The target was a DUF6894 domain-containing protein from Microvirga, possibly a single domain of it.

Target sequence: MPRFYFAIQGLSVTEELGQIDLPNRTAAHDEALKAARAYRAALSRENMDPAHFAVVFDQRHRVVEVISFREV

Starting antibody Fv, numbered sequentially along each chain: VH: QVQLVQSGAEVKKPGASVKVSCKASGYTFTDGYMHWVRQAPGQGLEWMGWINPNSGDTNYAQKFQGRVTMTRDTSISTAYMELSRLRSDDTAVYYCARDRDGSSYLLSMLMAYWGQGTLVTVSS VL: DIQMTQSPSSLSASVGDRVTITCRASQSILQLLNWYQQKPGKAPKLLIYAANKLESGVPSRFSGSGSGTDFTLTISSLQPEDFATYYCQQTFNTPLTFGQGTKVEIK

Predicted starting complex, target first:
Amino acid sequence: MPRFYFAIQGLSVTEELGQIDLPNRTAAHDEALKAARAYRAALSRENMDPAHFAVVFDQRHRVVEVISFREV
Amino acid sequence: QVQLVQSGAEVKKPGASVKVSCKASGYTFTDGYMHWVRQAPGQGLEWMGWINPNSGDTNYAQKFQGRVTMTRDTSISTAYMELSRLRSDDTAVYYCARDRDGSSYLLSMLMAYWGQGTLVTVSS
Amino acid sequence: DIQMTQSPSSLSASVGDRVTITCRASQSILQLLNWYQQKPGKAPKLLIYAANKLESGVPSRFSGSGSGTDFTLTISSLQPEDFATYYCQQTFNTPLTFGQGTKVEIK
Repeated sequence: MPRFYFAIQGLSVTEELGQIDLPNRTAAHDEALKAARAYRAALSRENMDPAHFAVVFDQRHRVVEVISFREV
Repeated sequence: QVQLVQSGAEVKKPGASVKVSCKASGYTFTDGYMHWVRQAPGQGLEWMGWINPNSGDTNYAQKFQGRVTMTRDTSISTAYMELSRLRSDDTAVYYCARDRDGSSYLLSMLMAYWGQGTLVTVSS
Repeated sequence: DIQMTQSPSSLSASVGDRVTITCRASQSILQLLNWYQQKPGKAPKLLIYAANKLESGVPSRFSGSGSGTDFTLTISSLQPEDFATYYCQQTFNTPLTFGQGTKVEIK
């Protein structure tokens, strides 16, 4: 099962969310959406910087998903 | 005190191979990636690839695929980079480099600690 | 592969000058960009990571900015020890490519 690495990247924050073994990129996309929604909820409480992204890397360190917080 | 100590300078003929060692101390060797970067005389920096010392998994720049082999021996905290079928344009200083610690995947892409460099000269 | 283009290739400056070096990526790399300093005969030294985060032990006169494709390293007041070559590097995708370097020389 492929491994995917999840992070949040913003102008003033970079946060590693962890790694998950998932069957495919569609599952990784769904996990990235869930992570972005949860993290955004915490940001609105703290009044965070603009422009944030959920980013997913594969085991070769190639970006396979970029999800703007504007899209969630 | 993180320290990366590389093997000494080498002179090689075209077509030969070279194997550079990088002995690590001052941290847990299997935590984080070991990167290899080269620099030809008077030129910029060129990333060659990495090895994950824990798993032995490697990731090579396409330019070196088929000629480079990165290995490690965890019992002596040492990483190796071997480059085969050497050409004169492989003359360069070869560096090993790694992040501050192995606790973060994104920080594993940093090169906070560098070896002293190993000059490999390829001449006919 | 992502190409990193630095400007200028070299510059001459005096102690006390404000120095600005730019780095442009061939595609968006978000803020996954590092800056390194290298002096002749020495290994590179990490200055800035994640575009704008200062590495521990690096003087506060160094700062980084930018996101997407355009990035800047600024030295607010150049010191004698800052005459060196500076490299940007993207960490968005492998291969982890460097810019071609910017040499900062004494005027």

All structures and effects described here were computed, not measured by experiment.

## Trial 1: Two glycines and a glutamate

Heavy-chain Ser103Gly and Tyr105Gly were combined with light-chain Gln31Glu. Ser103 had no stable contact, Tyr105 packed against target Tyr5, Phe57 and His61 and hydrogen-bonded to Glu16 and His61, and Gln31 engaged target Leu11.

The ranking was essentially unchanged, and the starting design stayed. The glycines only grazed the target, but new hydrogen bonds, from Glu31 to target His52 and from the heavy-chain Leu107 backbone to target Glu16, may have compensated.

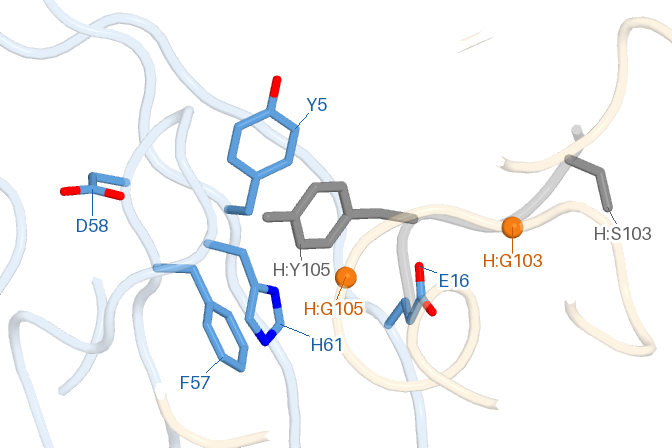
Heavy-chain Tyr105Gly and Ser103Gly near target Tyr5, Glu16, Phe57 and His61, with old side chains gray, new ones orange and target residues blue. In every panel, a dashed line is a polar contact in that particular model; a bond that most other predictions lack is treated as absent in the text.

## Trial 2: Serine in CDR-L1

Light-chain Leu30Ser replaced a leucine resting against target Gln9 and Phe53. The variant ranked far lower and could not be placed reliably on the target. Serine was probably too small and polar to cover the phenylalanine ring.

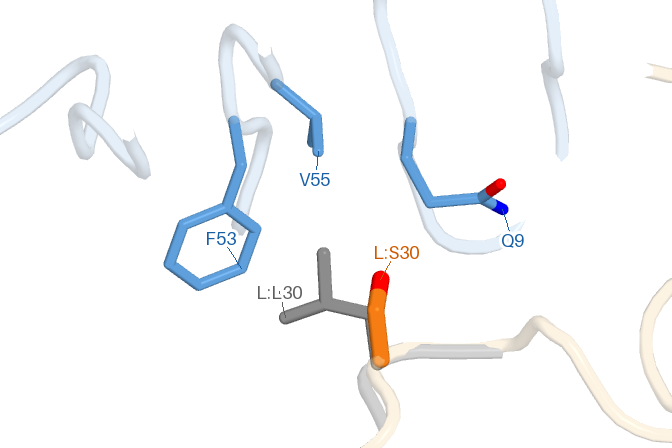
Light-chain Leu30Ser, overlaid on the earlier pose, with target Gln9, Phe53 and Val55.

## Trial 3: Tryptophan at position 59

Heavy-chain Asn59Trp removed a CDR-H2 amide that packed against and hydrogen-bonded to target Arg60. This was predicted to destabilize the complex. The binding geometry became uncertain, perhaps because the bulky indole did not fit beside the arginine.

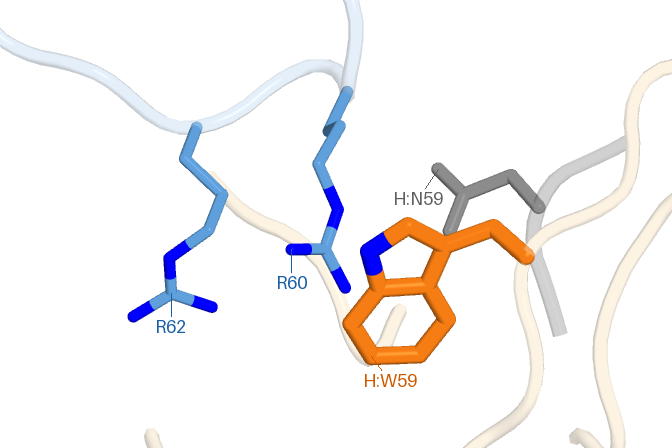
Heavy-chain Asn59Trp with target Arg60 and Arg62.

## Trial 4: Both third loops

Heavy-chain Leu106Asp accompanied light-chain Phe92Ile. Leu106 lay against target Phe57 and bonded to Glu16 through its backbone, while Phe92 contacted target Val63.

The pair ranked much lower, with no dependable model of the complex. Aspartate may have been repelled by Glu16, although either substitution could have contributed.

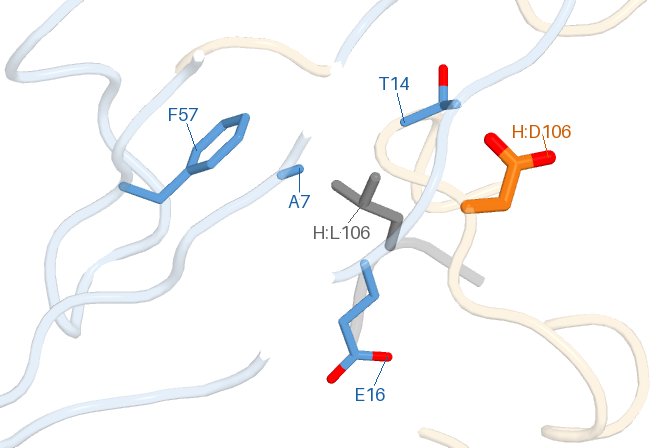
Heavy-chain Leu106Asp with target Ala7, Thr14, Glu16 and Phe57.

## Trial 5: Around target His61

Heavy-chain Tyr105Ser and Met109Tyr changed CDR-H3 residues that both leaned on target His61. A large destabilization was predicted, and no trustworthy arrangement emerged. Since trial 1 had tolerated losing the Tyr105 ring, crowding by Tyr109 was a plausible but unisolated cause.

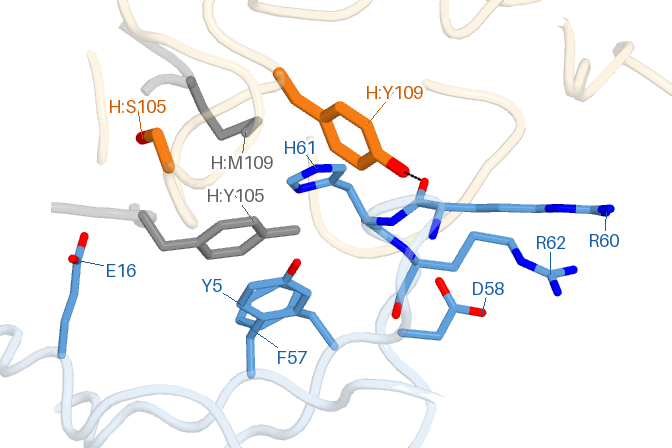
Heavy-chain Tyr105Ser and Met109Tyr with target Tyr5, Glu16, Phe57 and His61.

## Trial 6: Isoleucine, tyrosine and threonine

Heavy-chain Leu106Ile joined light-chain Phe92Tyr and Asn93Thr. Leu106 touched target Glu16 and Phe57, Phe92 touched Val63, and Asn93 packed against Arg62 while bonding to the Val63 backbone.

This design ranked lower, and its position on the target was unclear. Even modest changes in branching or reach may have spoiled the fit.

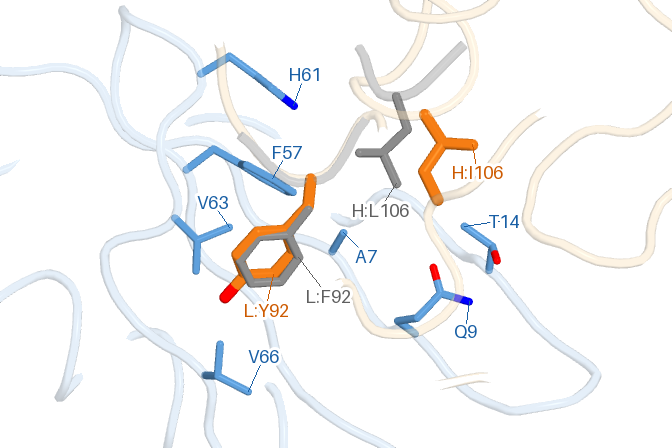
Light-chain Phe92Tyr and heavy-chain Leu106Ile, overlaid on the earlier pose, with target Phe57, His61 and Val63.

## Trial 7: Lysine in CDR-H3

Heavy-chain Leu106Lys altered only the leucine beside target Glu16 and Phe57. It was predicted to destabilize the complex and gave no reliable placement. Although lysine could in principle pair with glutamate, leucine's nonpolar shape against Phe57 apparently mattered more.

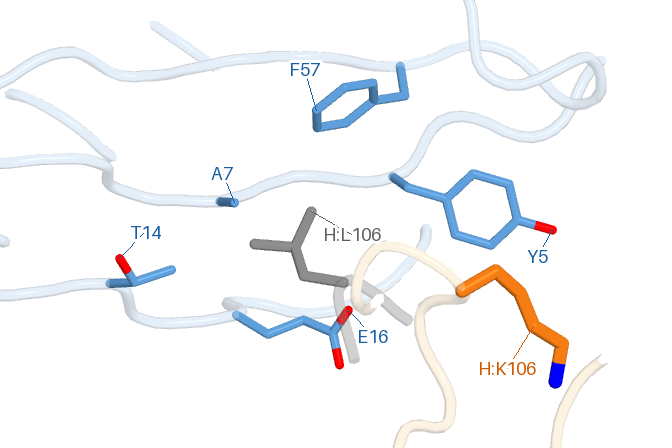
Heavy-chain Leu106Lys, overlaid on the earlier pose, with target Glu16 and Phe57.

## Trial 8: Tryptophan at position 58

Heavy-chain Thr58Trp changed a residue whose backbone hydrogen-bonded to target Arg60. The ranking hardly moved, and the starting design was retained. Tryptophan only brushed Arg60, suggesting that this position contributed little.

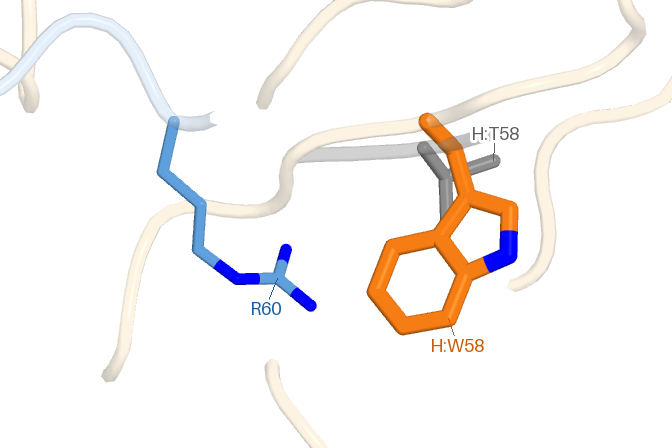
Heavy-chain Thr58Trp with target Arg60.

## Trial 9: Leucine at position 59

Heavy-chain Asn59Leu revisited the asparagine hydrogen-bonded to target Arg60. The substitution was predicted to stabilize the complex and became the running best.

Leucine kept the packing against Arg60 without the hydrogen bonds, and light-chain Leu30 gained contact with target Val66. Arginine's hydrocarbon stem probably suited a nonpolar partner smaller than tryptophan.

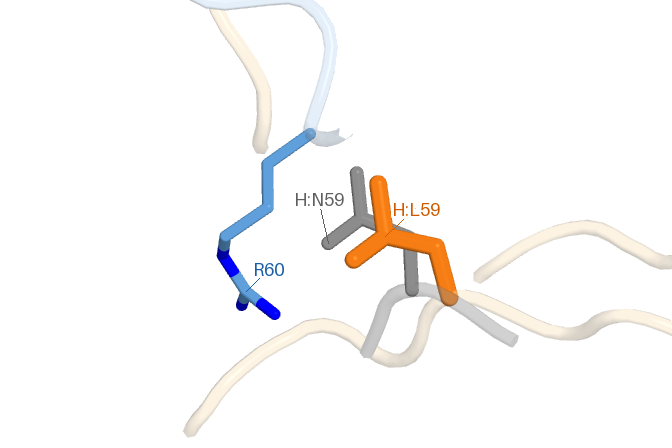
Heavy-chain Asn59Leu with target Arg60.

## Trial 10: Light-chain leucines

Light-chain Leu30Arg, Leu32Ile and Leu96Ala were tested together. Leu30 now covered target Phe53, Val55 and Val66, Leu32 met Phe57, and Leu96 skimmed His61.

The variant ranked far below the running best, without a convincing docked structure. Placing a charge on Leu30's hydrophobic patch was a likely cost, though not separable from the other changes.

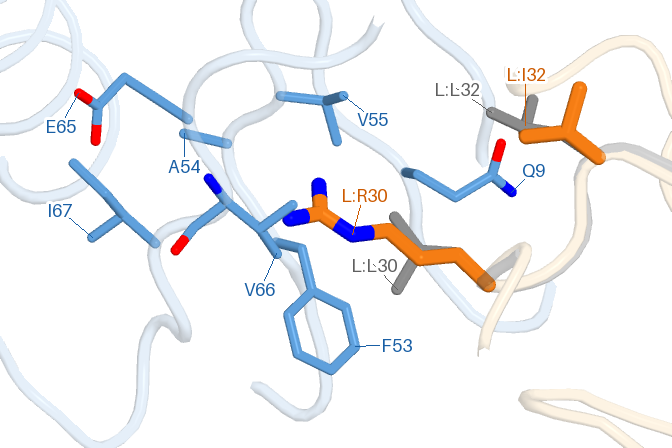
Light-chain Leu30Arg and Leu32Ile, overlaid on the earlier pose, with target Gln9, Phe53, Val55 and Val66.

## Trial 11: Tyrosine in CDR-L1

Light-chain Leu32Tyr came with heavy-chain Leu110Ile. Leu32 packed against target Phe57, whereas Leu110 had no persistent target contact. The pair ranked higher, and both were carried forward.

Tyr32 kept Phe57 and added packing and a hydrogen bond with target Gln9, although light-chain Leu30 lost Val66. Ile110 remained uninvolved, so tyrosine's longer, polar-tipped side chain was the likelier explanation.

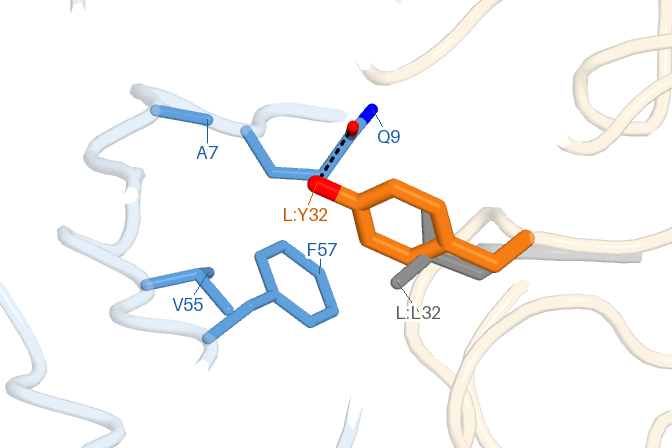
Light-chain Leu32Tyr with target Ala7, Gln9, Val55 and Phe57.

## Trial 12: Along the target's Arg60 loop

Heavy-chain Leu59Gln and Met109Asn were paired with light-chain Thr94Ser. Leu59 contacted target Arg60, Met109 contacted His61, and Thr94 packed against His61 while hydrogen-bonding to both.

These substitutions were predicted to destabilize the complex greatly, leaving its geometry unresolved. Each removed nonpolar surface, which may have loosened the hold on this loop.

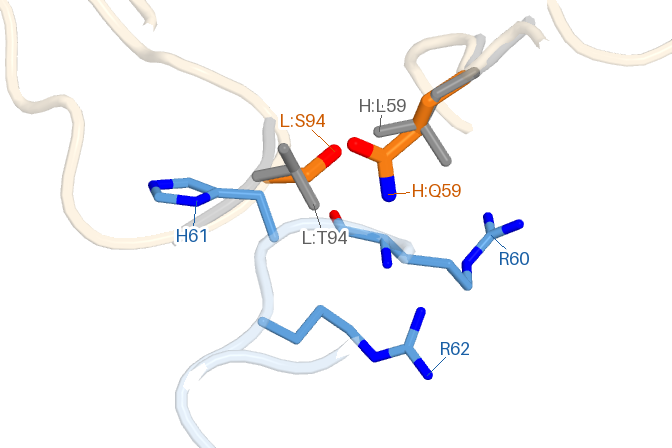
Light-chain Thr94Ser and heavy-chain Leu59Gln, overlaid on the earlier pose, with target Arg60, His61 and Arg62.

## Trial 13: Larger side chains

Heavy-chain Ser104Tyr and Leu106Arg accompanied light-chain Thr91Met. Ser104 hydrogen-bonded to target Glu16, Leu106 engaged Glu16 and Phe57, and the Thr91 backbone bonded to target His61. The combination ranked much lower.

Tyr104 offered Glu16 only packing, Arg106 retained just its backbone bond, and Met91 scarcely reached His61. Together, the lost hydrogen bonds and Phe57 contact probably explained the drop.

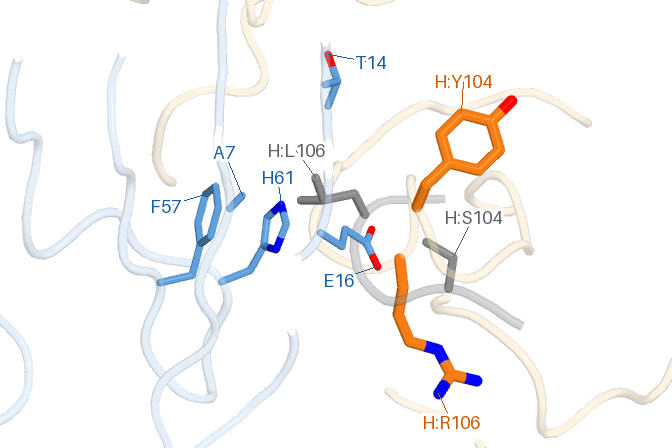
Heavy-chain Leu106Arg and Ser104Tyr with target Glu16, Phe57 and His61.

## Trial 14: Methionine and lysine

Heavy-chain Leu106Met and light-chain Leu96Lys replaced leucines that, respectively, packed against target Glu16 and Phe57 and grazed His61. Strong destabilization was predicted, with no credible placement. Methionine's different shape or partial burial of the lysine charge could have been responsible.

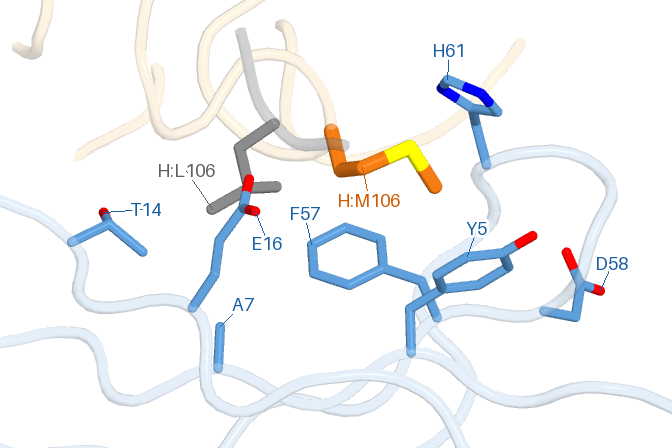
Heavy-chain Leu106Met with target Glu16, Phe57 and His61.

## Trial 15: Elsewhere in CDR-H3

Heavy-chain Asp99Gly, Ser108Gly and Ala112Asp changed residues with no lasting target contacts. The design ranked higher and became the running best, keeping all three.

The new residues made no stable contacts either, but heavy-chain Tyr105 shifted. It gave up Phe57 and its side-chain contacts with His61, packed against target Phe6 and Glu16, and bonded to the Phe6 backbone. The glycines may have let the loop settle differently, but no substitution could be credited individually.

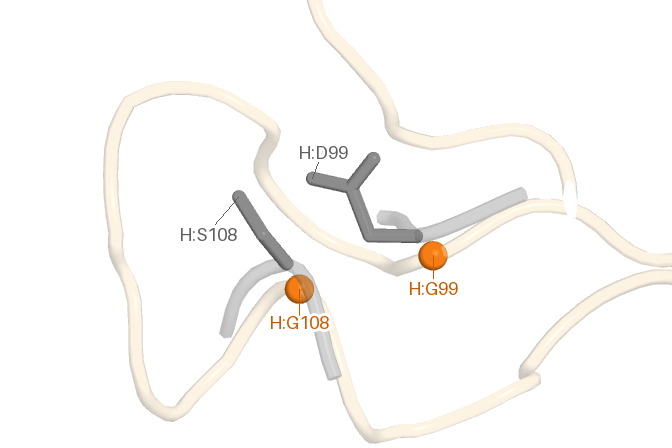
Heavy-chain Asp99Gly and Ser108Gly, with no target residue close enough to be drawn.

## Trial 16: Lysine, serine and glutamine

Heavy-chain Tyr105Lys and Met109Ser joined light-chain Asn93Gln. Tyr105's contacts now included target Tyr5, Glu16 and the backbones of Phe6 and Gly18. Met109 touched target His61, and Asn93 touched Arg62 and Val63.

The variant ranked far lower and lacked a well-defined binding mode. Disturbing contacts on both the target's strands and its loop was probably too costly.

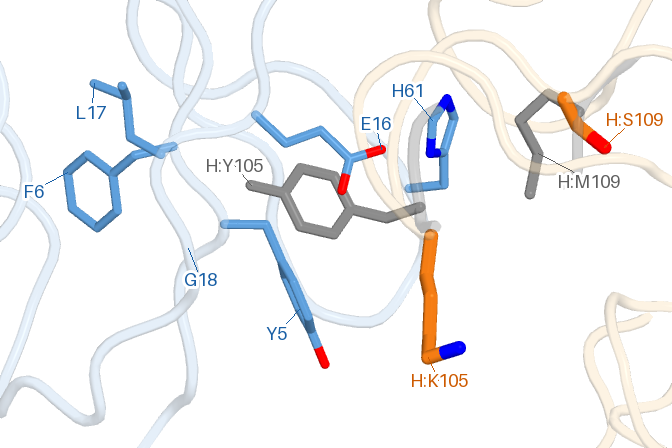
Heavy-chain Tyr105Lys and Met109Ser, overlaid on the earlier pose, with target Tyr5, Phe6, Glu16, Gly18 and His61.

## Trial 17: Leucine at position 32

Light-chain Tyr32Leu reverted the residue bridging target Gln9 and Phe57. The reversion was predicted to destabilize the complex.

Leucine held Phe57 but not Gln9, which light-chain Gln31 also lost. Renewed packing of heavy-chain Tyr105 against target Phe57 and light-chain Leu30 against Val55 did not compensate. This isolated tyrosine's benefit, which probably came from engaging Gln9.

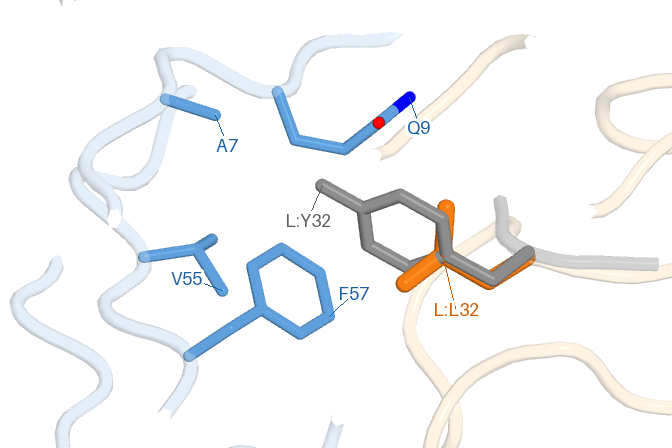
Light-chain Tyr32Leu with target Ala7, Gln9, Val55 and Phe57.

## Trial 18: Interface tyrosines

Heavy-chain Tyr105Lys and light-chain Tyr32Thr replaced the rings contacting target Tyr5, Phe6 and Glu16, and target Gln9 and Phe57, respectively. The pair ranked far lower.

The antibody shifted on the target. Lys105 packed against Tyr5 and Phe57 but lost the bonds to Phe6 and Gly18, Thr32 hardly reached Gln9, and light-chain Asn52 released target Leu11. Neither replacement seemed able to reproduce tyrosine's combination of packing and hydrogen bonding.

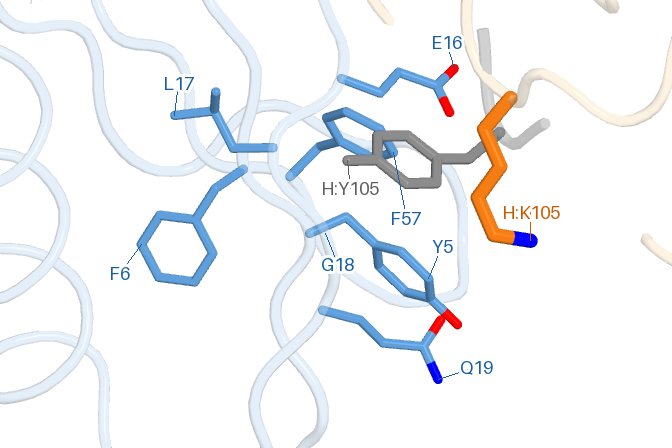
Heavy-chain Tyr105Lys with target Tyr5, Phe6, Glu16, Gly18 and Phe57.

## The resulting design

The overall best came from trial 15 and ranked far above the start, with a confidently predicted interface. It carried heavy-chain Asn59Leu, Asp99Gly, Ser108Gly, Leu110Ile and Ala112Asp, plus light-chain Leu32Tyr.

Final sequence: VH: QVQLVQSGAEVKKPGASVKVSCKASGYTFTDGYMHWVRQAPGQGLEWMGWINPNSGDTLYAQKFQGRVTMTRDTSISTAYMELSRLRSDDTAVYYCARGRDGSSYLLGMIMDYWGQGTLVTVSS VL: DIQMTQSPSSLSASVGDRVTITCRASQSILQYLNWYQQKPGKAPKLLIYAANKLESGVPSRFSGSGSGTDFTLTISSLQPEDFATYYCQQTFNTPLTFGQGTKVEIK

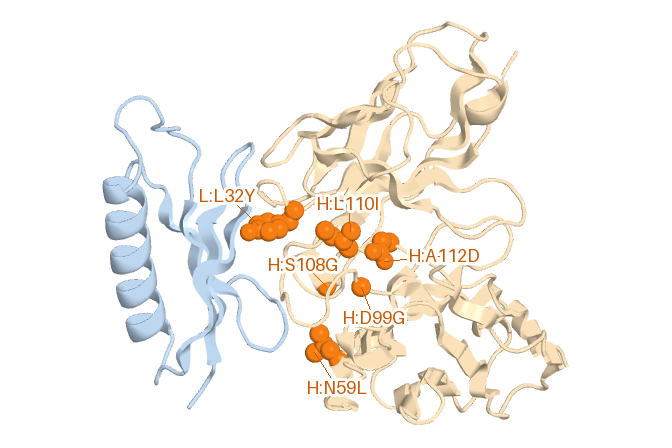
The final complex, with the target pale blue, the binder pale orange and side chains differing from the start as orange spheres.

## What the predictions favored

On the target's strands, the predictions favored nonpolar packing supported by hydrogen bonds: light-chain Leu30 against Phe53, light-chain Tyr32 spanning Gln9 and Phe57, and heavy-chain Leu106 against Phe57, with its backbone and heavy-chain Ser104 bonding to Glu16. Heavy-chain Tyr105 reached the Phe6 and Gly18 backbones in the glycine-containing loop, although an earlier design had tolerated its loss.

At the target loop from Arg60 to Val63, a medium-sized hydrophobic residue, heavy-chain Leu59, suited Arg60. The best design also retained heavy-chain Met109 against His61 and the contacts of light-chain residues 91 to 94, positions changed only in combinations.

The clearest things to avoid were serine at light-chain 30, leucine instead of tyrosine at light-chain 32, tryptophan at heavy-chain 59 and lysine at heavy-chain 106. Every design that replaced light-chain Leu30 or heavy-chain Leu106 ranked lower.